Designing a nanobody against a DUF3788 protein

The target is a DUF3788 domain-containing protein from Bacillota: MYPKKDYFTVMIVIGRKEKEYFESSLASFGKKIQDIYKQTKEGNGQRWLMIDLEDHDICYEDVKKILAIRAMNF

The starting nanobody, numbered sequentially along its chain: EVQLQASGGGLVQAGGSLRLSCAASGSSSKVFAYAWYRQSPGKERELVAKSLDKHPYPADSVKGRFTISNDAAKNTVDLQMNSLKPEDTAVYYCNALYDKPGGGPIELTQVWGQGTQVTVSS

Folding the sequences together gives this model.
Amino acid sequence: MYPKKDYFTVMIVIGRKEKEYFESSLASFGKKIQDIYKQTKEGNGQRWLMIDLEDHDICYEDVKKILAIRAMNF
Amino acid sequence: EVQLQASGGGLVQAGGSLRLSCAASGSSSKVFAYAWYRQSPGKERELVAKSLDKHPYPADSVKGRFTISNDAAKNTVDLQMNSLKPEDTAVYYCNALYDKPGGGPIELTQVWGQGTQVTVSS
Repeated sequence: MYPKKDYFTVMIVIGRKEKEYFESSLASFGKKIQDIYKQTKEGNGQRWLMIDLEDHDICYEDVKKILAIRAMNF
Repeated sequence: EVQLQASGGGLVQAGGSLRLSCAASGSSSKVFAYAWYRQSPGKERELVAKSLDKHPYPADSVKGRFTISNDAAKNTVDLQMNSLKPEDTAVYYCNALYDKPGGGPIELTQVWGQGTQVTVSS
């Protein structure tokens, strides 16, 4: 029996428009985000990051950084 | 609530330089990204440069000529424009994405400054 986990999952796509900037700044992200990125396979020029977030998760800042990268594309 | 005030536009000859400044004011909300956009006559508004966590990233069309920078002491985001060309003529707008107090855990709010005209004569 497995207890229900207290988290939700955000799915964020890193595509061609985001890849150069995201990879150049990857070291500025926390280890959880860095590990997710490295473990997520690229398909059709895209990585679909699946990020599990718990209450008060420090990764919320990193998720917001990724959202900002995606919001401001050339 | 964050508010943006852009300044520094004007008329300049081709080859010249201008520095645009975007002053951010209002609350202690964290700003995640700043950007400069421009809109030329007959064209859609386009991203010129962005700065996330103080990391600058200019568009290919202005790389090497324009530099976006943050000035924490003045609480501004500046766009240094060098080697200006007539095709840089546009209204320039600054923009920010910030974390509004009381917003959702993965929500960012966008705010625009007023435009400032840059005219580059040949």

All structures and outcomes below are computed predictions, unverified by any measurement.

1. Q: How does a design with Leu52Ile, in the binder's CDR2, fare against the starting nanobody? A: It is predicted to fare about equally. Leu52 rests against target Tyr21 and Ile69. Isoleucine also reaches target Lys65 and Ala68 and makes a backbone hydrogen bond to Tyr21, to no evident benefit. The starting design remains the current lead.

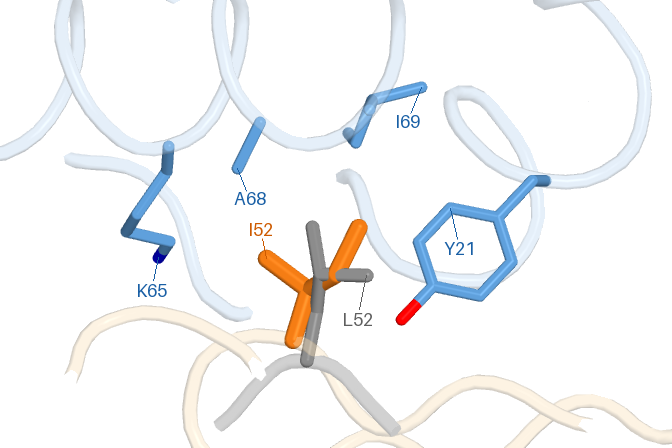
Leu52Ile, with the old side chain gray, the new one orange, and target Tyr21, Lys65, Ala68 and Ile69 blue. These views use one predicted model apiece and draw its polar contacts as dashes; the description keeps to bonds found in a majority of the models.

2. Q: Does pairing Leu52Ile with Gly104Arg, in CDR3, bring a gain in affinity? A: No, predicted affinity is about unchanged. Ile52 again adds the backbone bond to target Tyr21 and a contact with Ala68, while neither glycine nor arginine at binder position 104 steadily touches the target. Neither swap is kept.

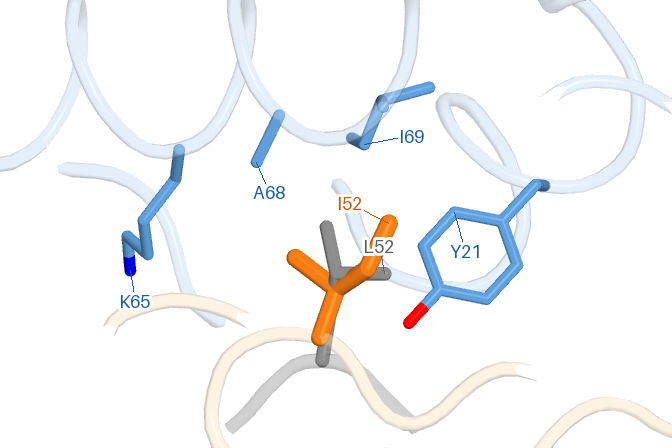
Leu52Ile beside target Tyr21, Lys65, Ala68 and Ile69.

3. Q: Does Pro58Tyr, in CDR2, leave binding intact? A: Yes, modelled binding is essentially untouched. Proline only grazes target Phe74, and tyrosine finds no lasting partner. Elsewhere the binder gains contacts with target Ser25 and Lys65 and loses some with Phe74, perhaps an even trade. The current lead stands.

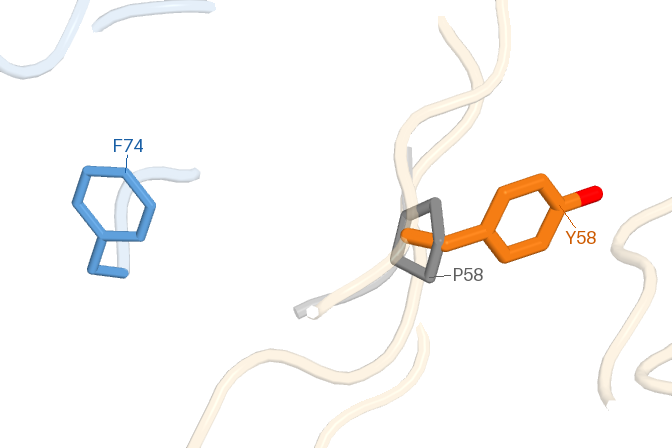
Pro58Tyr with target Phe74.

4. Q: True or false: a design with His55Phe, in CDR2, binds less tightly than the current lead? A: False; computed binding is roughly equal. Neither ring holds a steady contact with the target, which may be why the exchange matters little. Binder Tyr57 gains a hydrogen bond to target Ser24, but the swap is dropped.

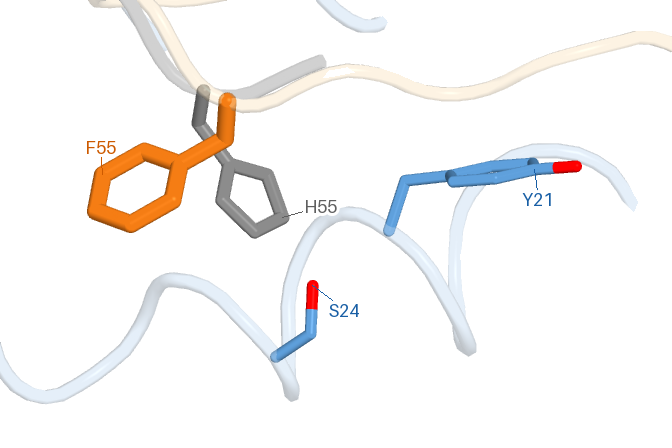
His55Phe with target Tyr21 and Ser24.

5. Q: How does Ile106Leu, in CDR3, compare with the current lead? A: It is expected to fare about equally. Isoleucine sits on a hydrophobic patch formed by target Val10, Tyr60 and Val63, and leucine extends to target Phe8 and Leu53. Either oily side chain seems to suit the patch, and the current lead is unchanged.

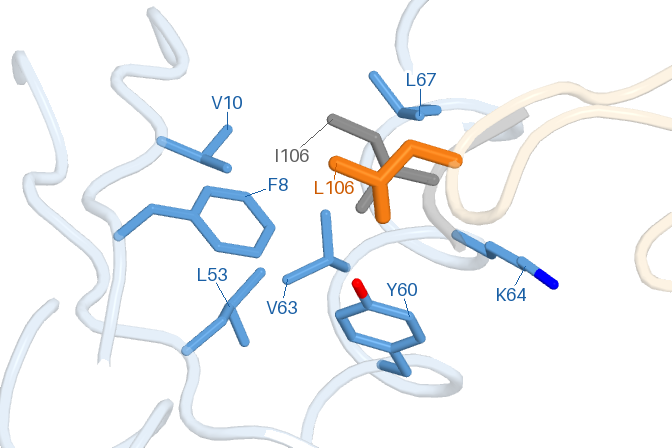
Ile106Leu among target Phe8, Val10, Leu53, Tyr60 and Val63.

6. Q: Do Tyr57His in CDR2 and Asp99Trp in CDR3 together raise affinity? A: No, predicted affinity falls sharply. Tyr57 lies against target Tyr21 and Phe74, and Asp99 forms a salt bridge with target Lys64. The new design cannot be placed reliably, so its contacts are unknown. Tryptophan cannot make that bridge, but either swap could be responsible, and both are discarded.

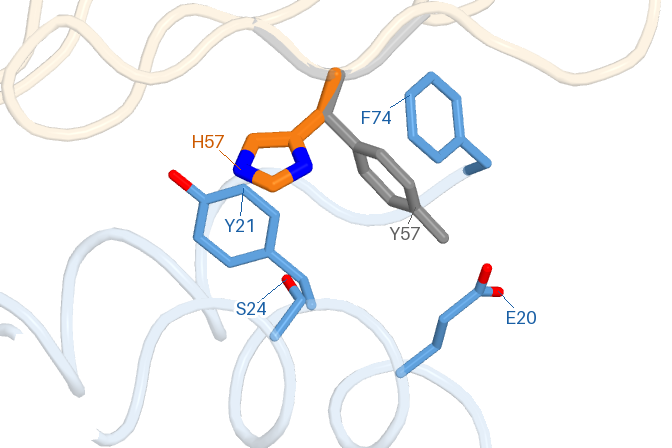
Tyr57His, laid onto the earlier design's pose, with target Glu20, Tyr21, Ser24 and Phe74.

7. Q: Does Leu108Glu, in CDR3, leave binding intact? A: No, it severely impairs predicted binding. Leucine leans on target Lys64 and Ala68 along a helix, whereas the glutamate design yields no trustworthy complex. This spot probably needs a nonpolar partner for the alanine and the lysine's hydrocarbon stem, despite the nearby positive charge. Leu108 stays.

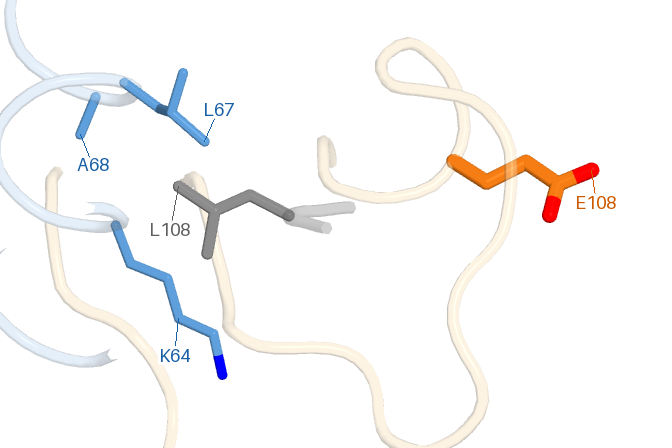
Leu108Glu, laid onto the earlier design's pose, with target Lys64, Leu67 and Ala68.

8. Q: True or false: Tyr57Gly, in CDR2, loosens binding relative to the current lead? A: False; it is predicted to bind more tightly. The ring's packing against target Tyr21 and Phe74 gives way to a faint touch on Tyr21. Binder His55 now hydrogen-bonds to target Ser24 and meets Ser25, suggesting that a smaller, more flexible residue lets the loop settle. Binder Pro105 loses its backbone bond to target Lys64, and binder Asp60 nears the like charge of target Glu20, yet this design becomes the current lead.

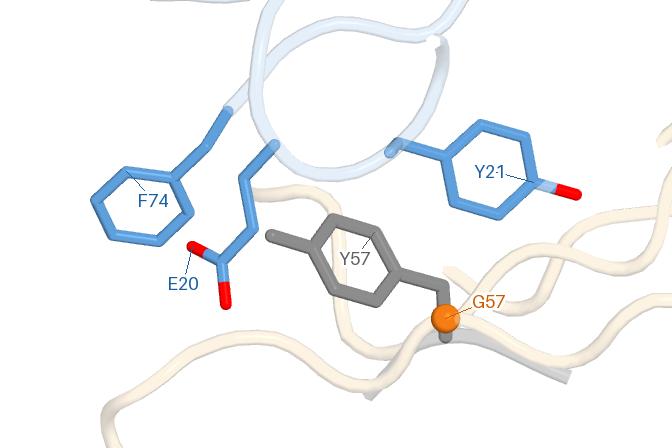
Tyr57Gly with target Glu20, Tyr21 and Phe74.

9. Q: How does Leu52Ile fare with Gly57 in place? A: It is predicted to fare better. Here Leu52 already has the backbone bond to target Tyr21. Isoleucine keeps it, along with packing against target Tyr21, Ala68 and Ile69, and trades Lys65 for Met72. Its branching may fit this hydrophobic surface better once the tyrosine is gone, so a swap's value can depend on its neighbours. Ile52 joins the current lead.

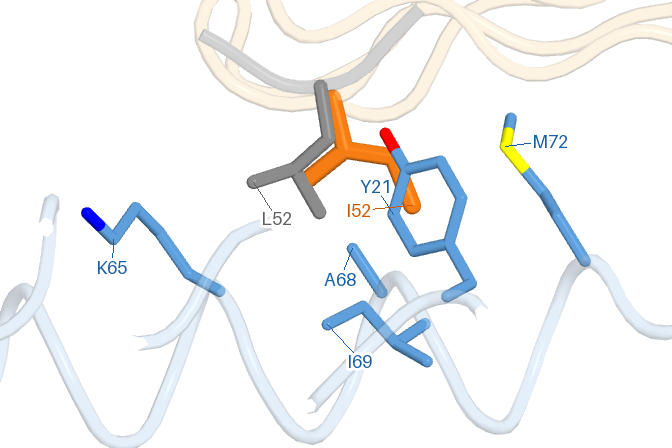
Leu52Ile with target Tyr21, Lys65, Ala68, Ile69 and Met72.

10. Q: Is Ala35Met, in CDR1, a gain-of-affinity swap? A: No, it greatly reduces computed affinity. Both side chains touch target Met72, but binder Ala33 now loses Met72 and binder Leu47 loses target Asn73. The longer side chain probably crowds this target loop. Alanine is retained.

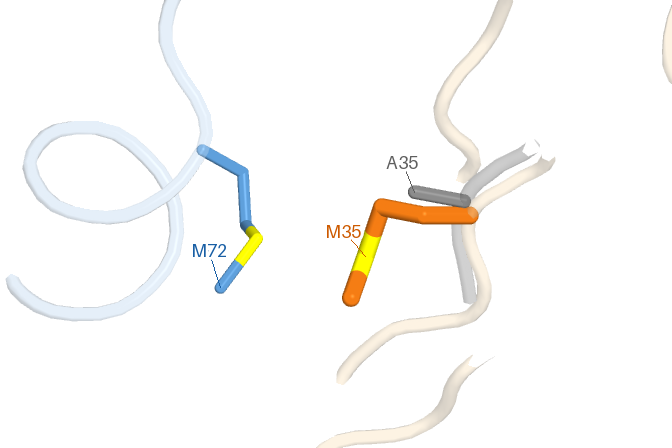
Ala35Met with target Met72.

11. Q: Do Gly104Arg and Ile106Leu, together in CDR3, leave binding intact? A: Yes, and they are predicted to improve it. Leu106 meets target Tyr60 and Val63 just as isoleucine does, and position 104 still has no steady partner. Binder Phe32 and Pro105 lose touch with target Glu61 and Tyr60, respectively. The contacts do not explain the gain, and neither swap is tested alone on this background. Both enter the current lead.

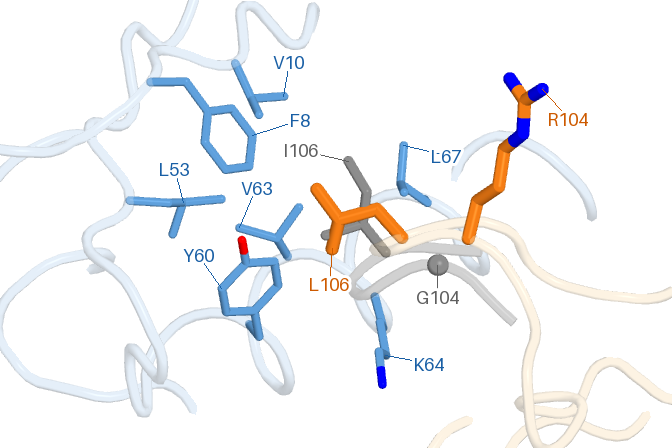
Ile106Leu and Gly104Arg, with target residues including Val10, Tyr60 and Val63.

12. Q: True or false: a design with Tyr34Pro, in CDR1, binds less tightly than the current lead? A: True, it is expected to bind far less tightly. Tyrosine only brushes target Met72, yet the proline design has no dependable bound arrangement. Proline restricts the backbone and lacks an amide hydrogen, so it may distort the segment carrying binder Ala33 and Ala35. Tyr34 stays.

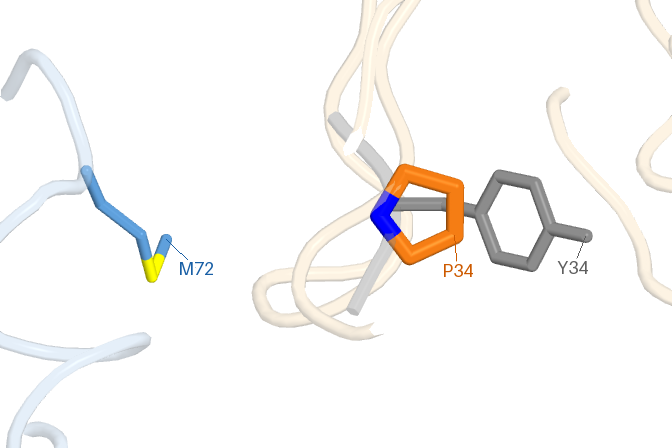
Tyr34Pro, laid onto the earlier design's pose, with target Met72.

13. Q: How does a design combining Ala35Ile in CDR1 with Leu97Trp in CDR3 fare? A: Its predicted binding is much worse. Ile35 still touches target Met72, and Trp97 adds target Ala71 to leucine's contacts with Ala68 and Met72. However, binder Leu47 loses target Asn73 and Phe74. Extra bulk around Met72 may displace the target's tail, though the blame cannot be divided between the swaps. Neither is kept.

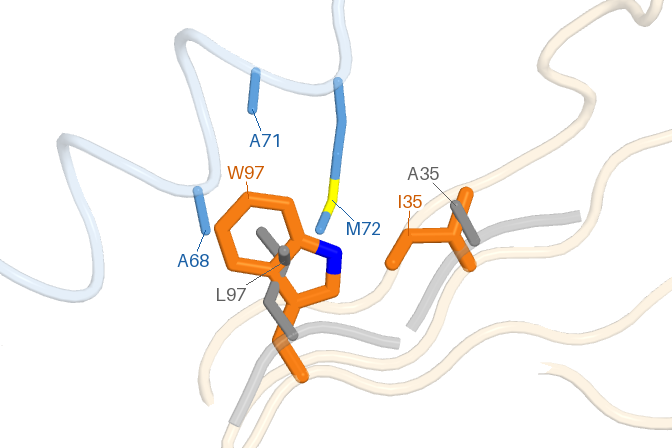
Leu97Trp and Ala35Ile with target Ala68, Ala71 and Met72.

14. Q: Is Asp99Glu, in CDR3, a gain-of-affinity swap? A: No, modelled affinity is much the same. Glutamate preserves the salt bridge to target Lys64 and avoids aspartate's closeness to target Glu61. Meanwhile, binder Leu108 shifts from target Lys64 to Leu67, and binder Phe32 loses target Lys65. Either acid appears to serve, and Asp99 remains.

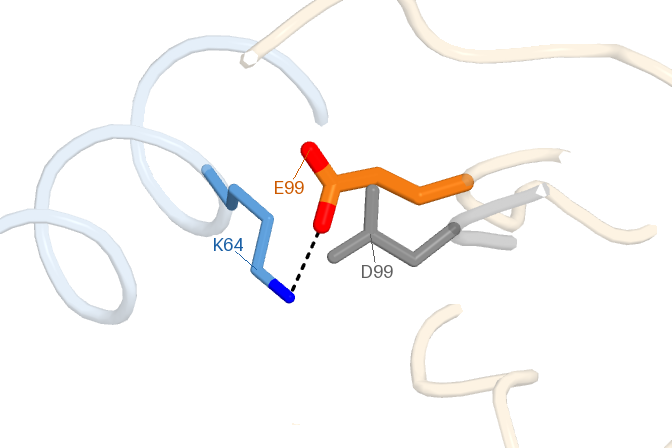
Asp99Glu with target Lys64.

15. Q: Does Asp53Trp, in CDR2, leave binding intact? A: No, it impairs predicted binding. Aspartate forms a salt bridge with target Lys65. Tryptophan lies against target Glu61 and Lys65 but offers no charge, and binder Phe32 loses its own contact with that lysine. The added packing seemingly cannot replace the charge pair, so Asp53 stays.

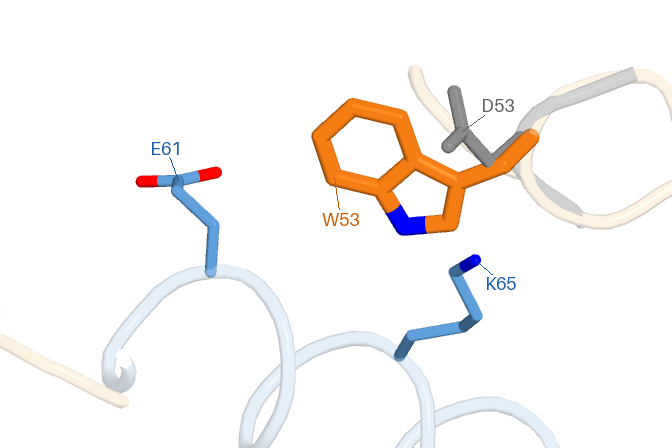
Asp53Trp with target Glu61 and Lys65.

16. Q: True or false: Ala35Met weakens binding now that the current lead carries Arg104 and Leu106? A: True, computed binding is far weaker. Methionine touches target Met72 as alanine does, but binder Ala33 and Ile52 both lose that residue, and Ile52 also loses target Lys65. Crowding is again the likely cause, and the swap is discarded.

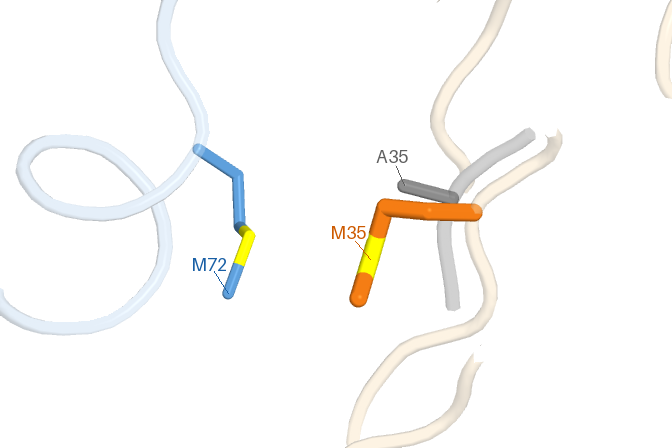
Ala35Met beside target Met72.

17. Q: How does Ala35Arg compare with the current lead? A: It is predicted to fare far worse. Arginine exchanges alanine's packing against target Met72 for a hydrogen bond to the backbone of target Ala71, and binder Leu47 loses target Met72 and Asn73. A salt bridge from binder Lys30 to target Glu61 does not rescue the design. A long, charged side chain seems ill suited to this tight nonpolar spot, and Ala35 stays.

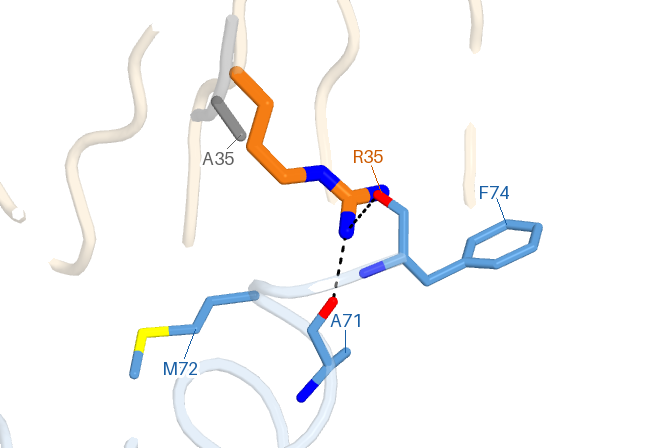
Ala35Arg with target Ala71, Met72 and Phe74.

The best design overall carries Leu52Ile, Tyr57Gly, Gly104Arg and Ile106Leu. Its interface is modelled with confidence, and it is predicted to bind far better than the start.

Its sequence is: EVQLQASGGGLVQAGGSLRLSCAASGSSSKVFAYAWYRQSPGKERELVAKSIDKHPGPADSVKGRFTISNDAAKNTVDLQMNSLKPEDTAVYYCNALYDKPGGRPLELTQVWGQGTQVTVSS

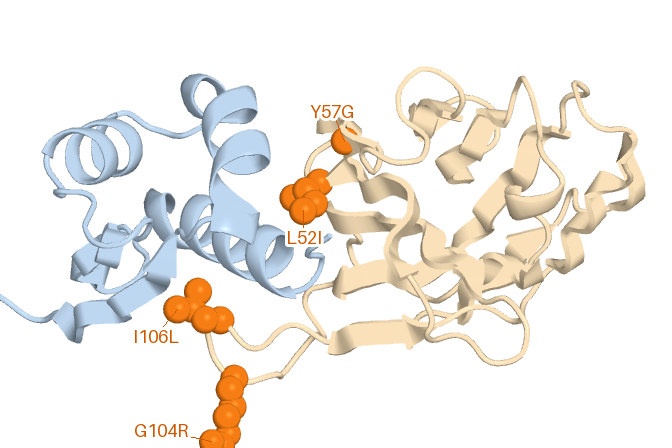
The whole final complex, with the target pale blue, the binder pale orange and side chains that differ from the start as orange spheres.

What does this target want from a binder? The predictions favor a close, largely nonpolar fit around target Met72, supplied by binder Ala33, Ala35, Leu47, Ile52 and Leu97, with binder Lys50 hydrogen-bonding to that methionine's backbone. In CDR2 they favor glycine over tyrosine at 57 and, alongside it, isoleucine at 52, with His55 reaching target Tyr21, Ser24 and Ser25.

Along the target helix, they favor aliphatic side chains at binder position 106, against target Tyr60 and Val63, and at 108, against target Lys64 and Ala68. Binder Phe32 covers the same helix, and acids at binder positions 53 and 99 pair with target Lys65 and Lys64, respectively. Leu106 and Arg104 show a predicted benefit only as a pair.

The predictions argue against a negative charge at binder position 108, proline at 34, tryptophan in place of the acid at 53 and, most consistently, added bulk at 35.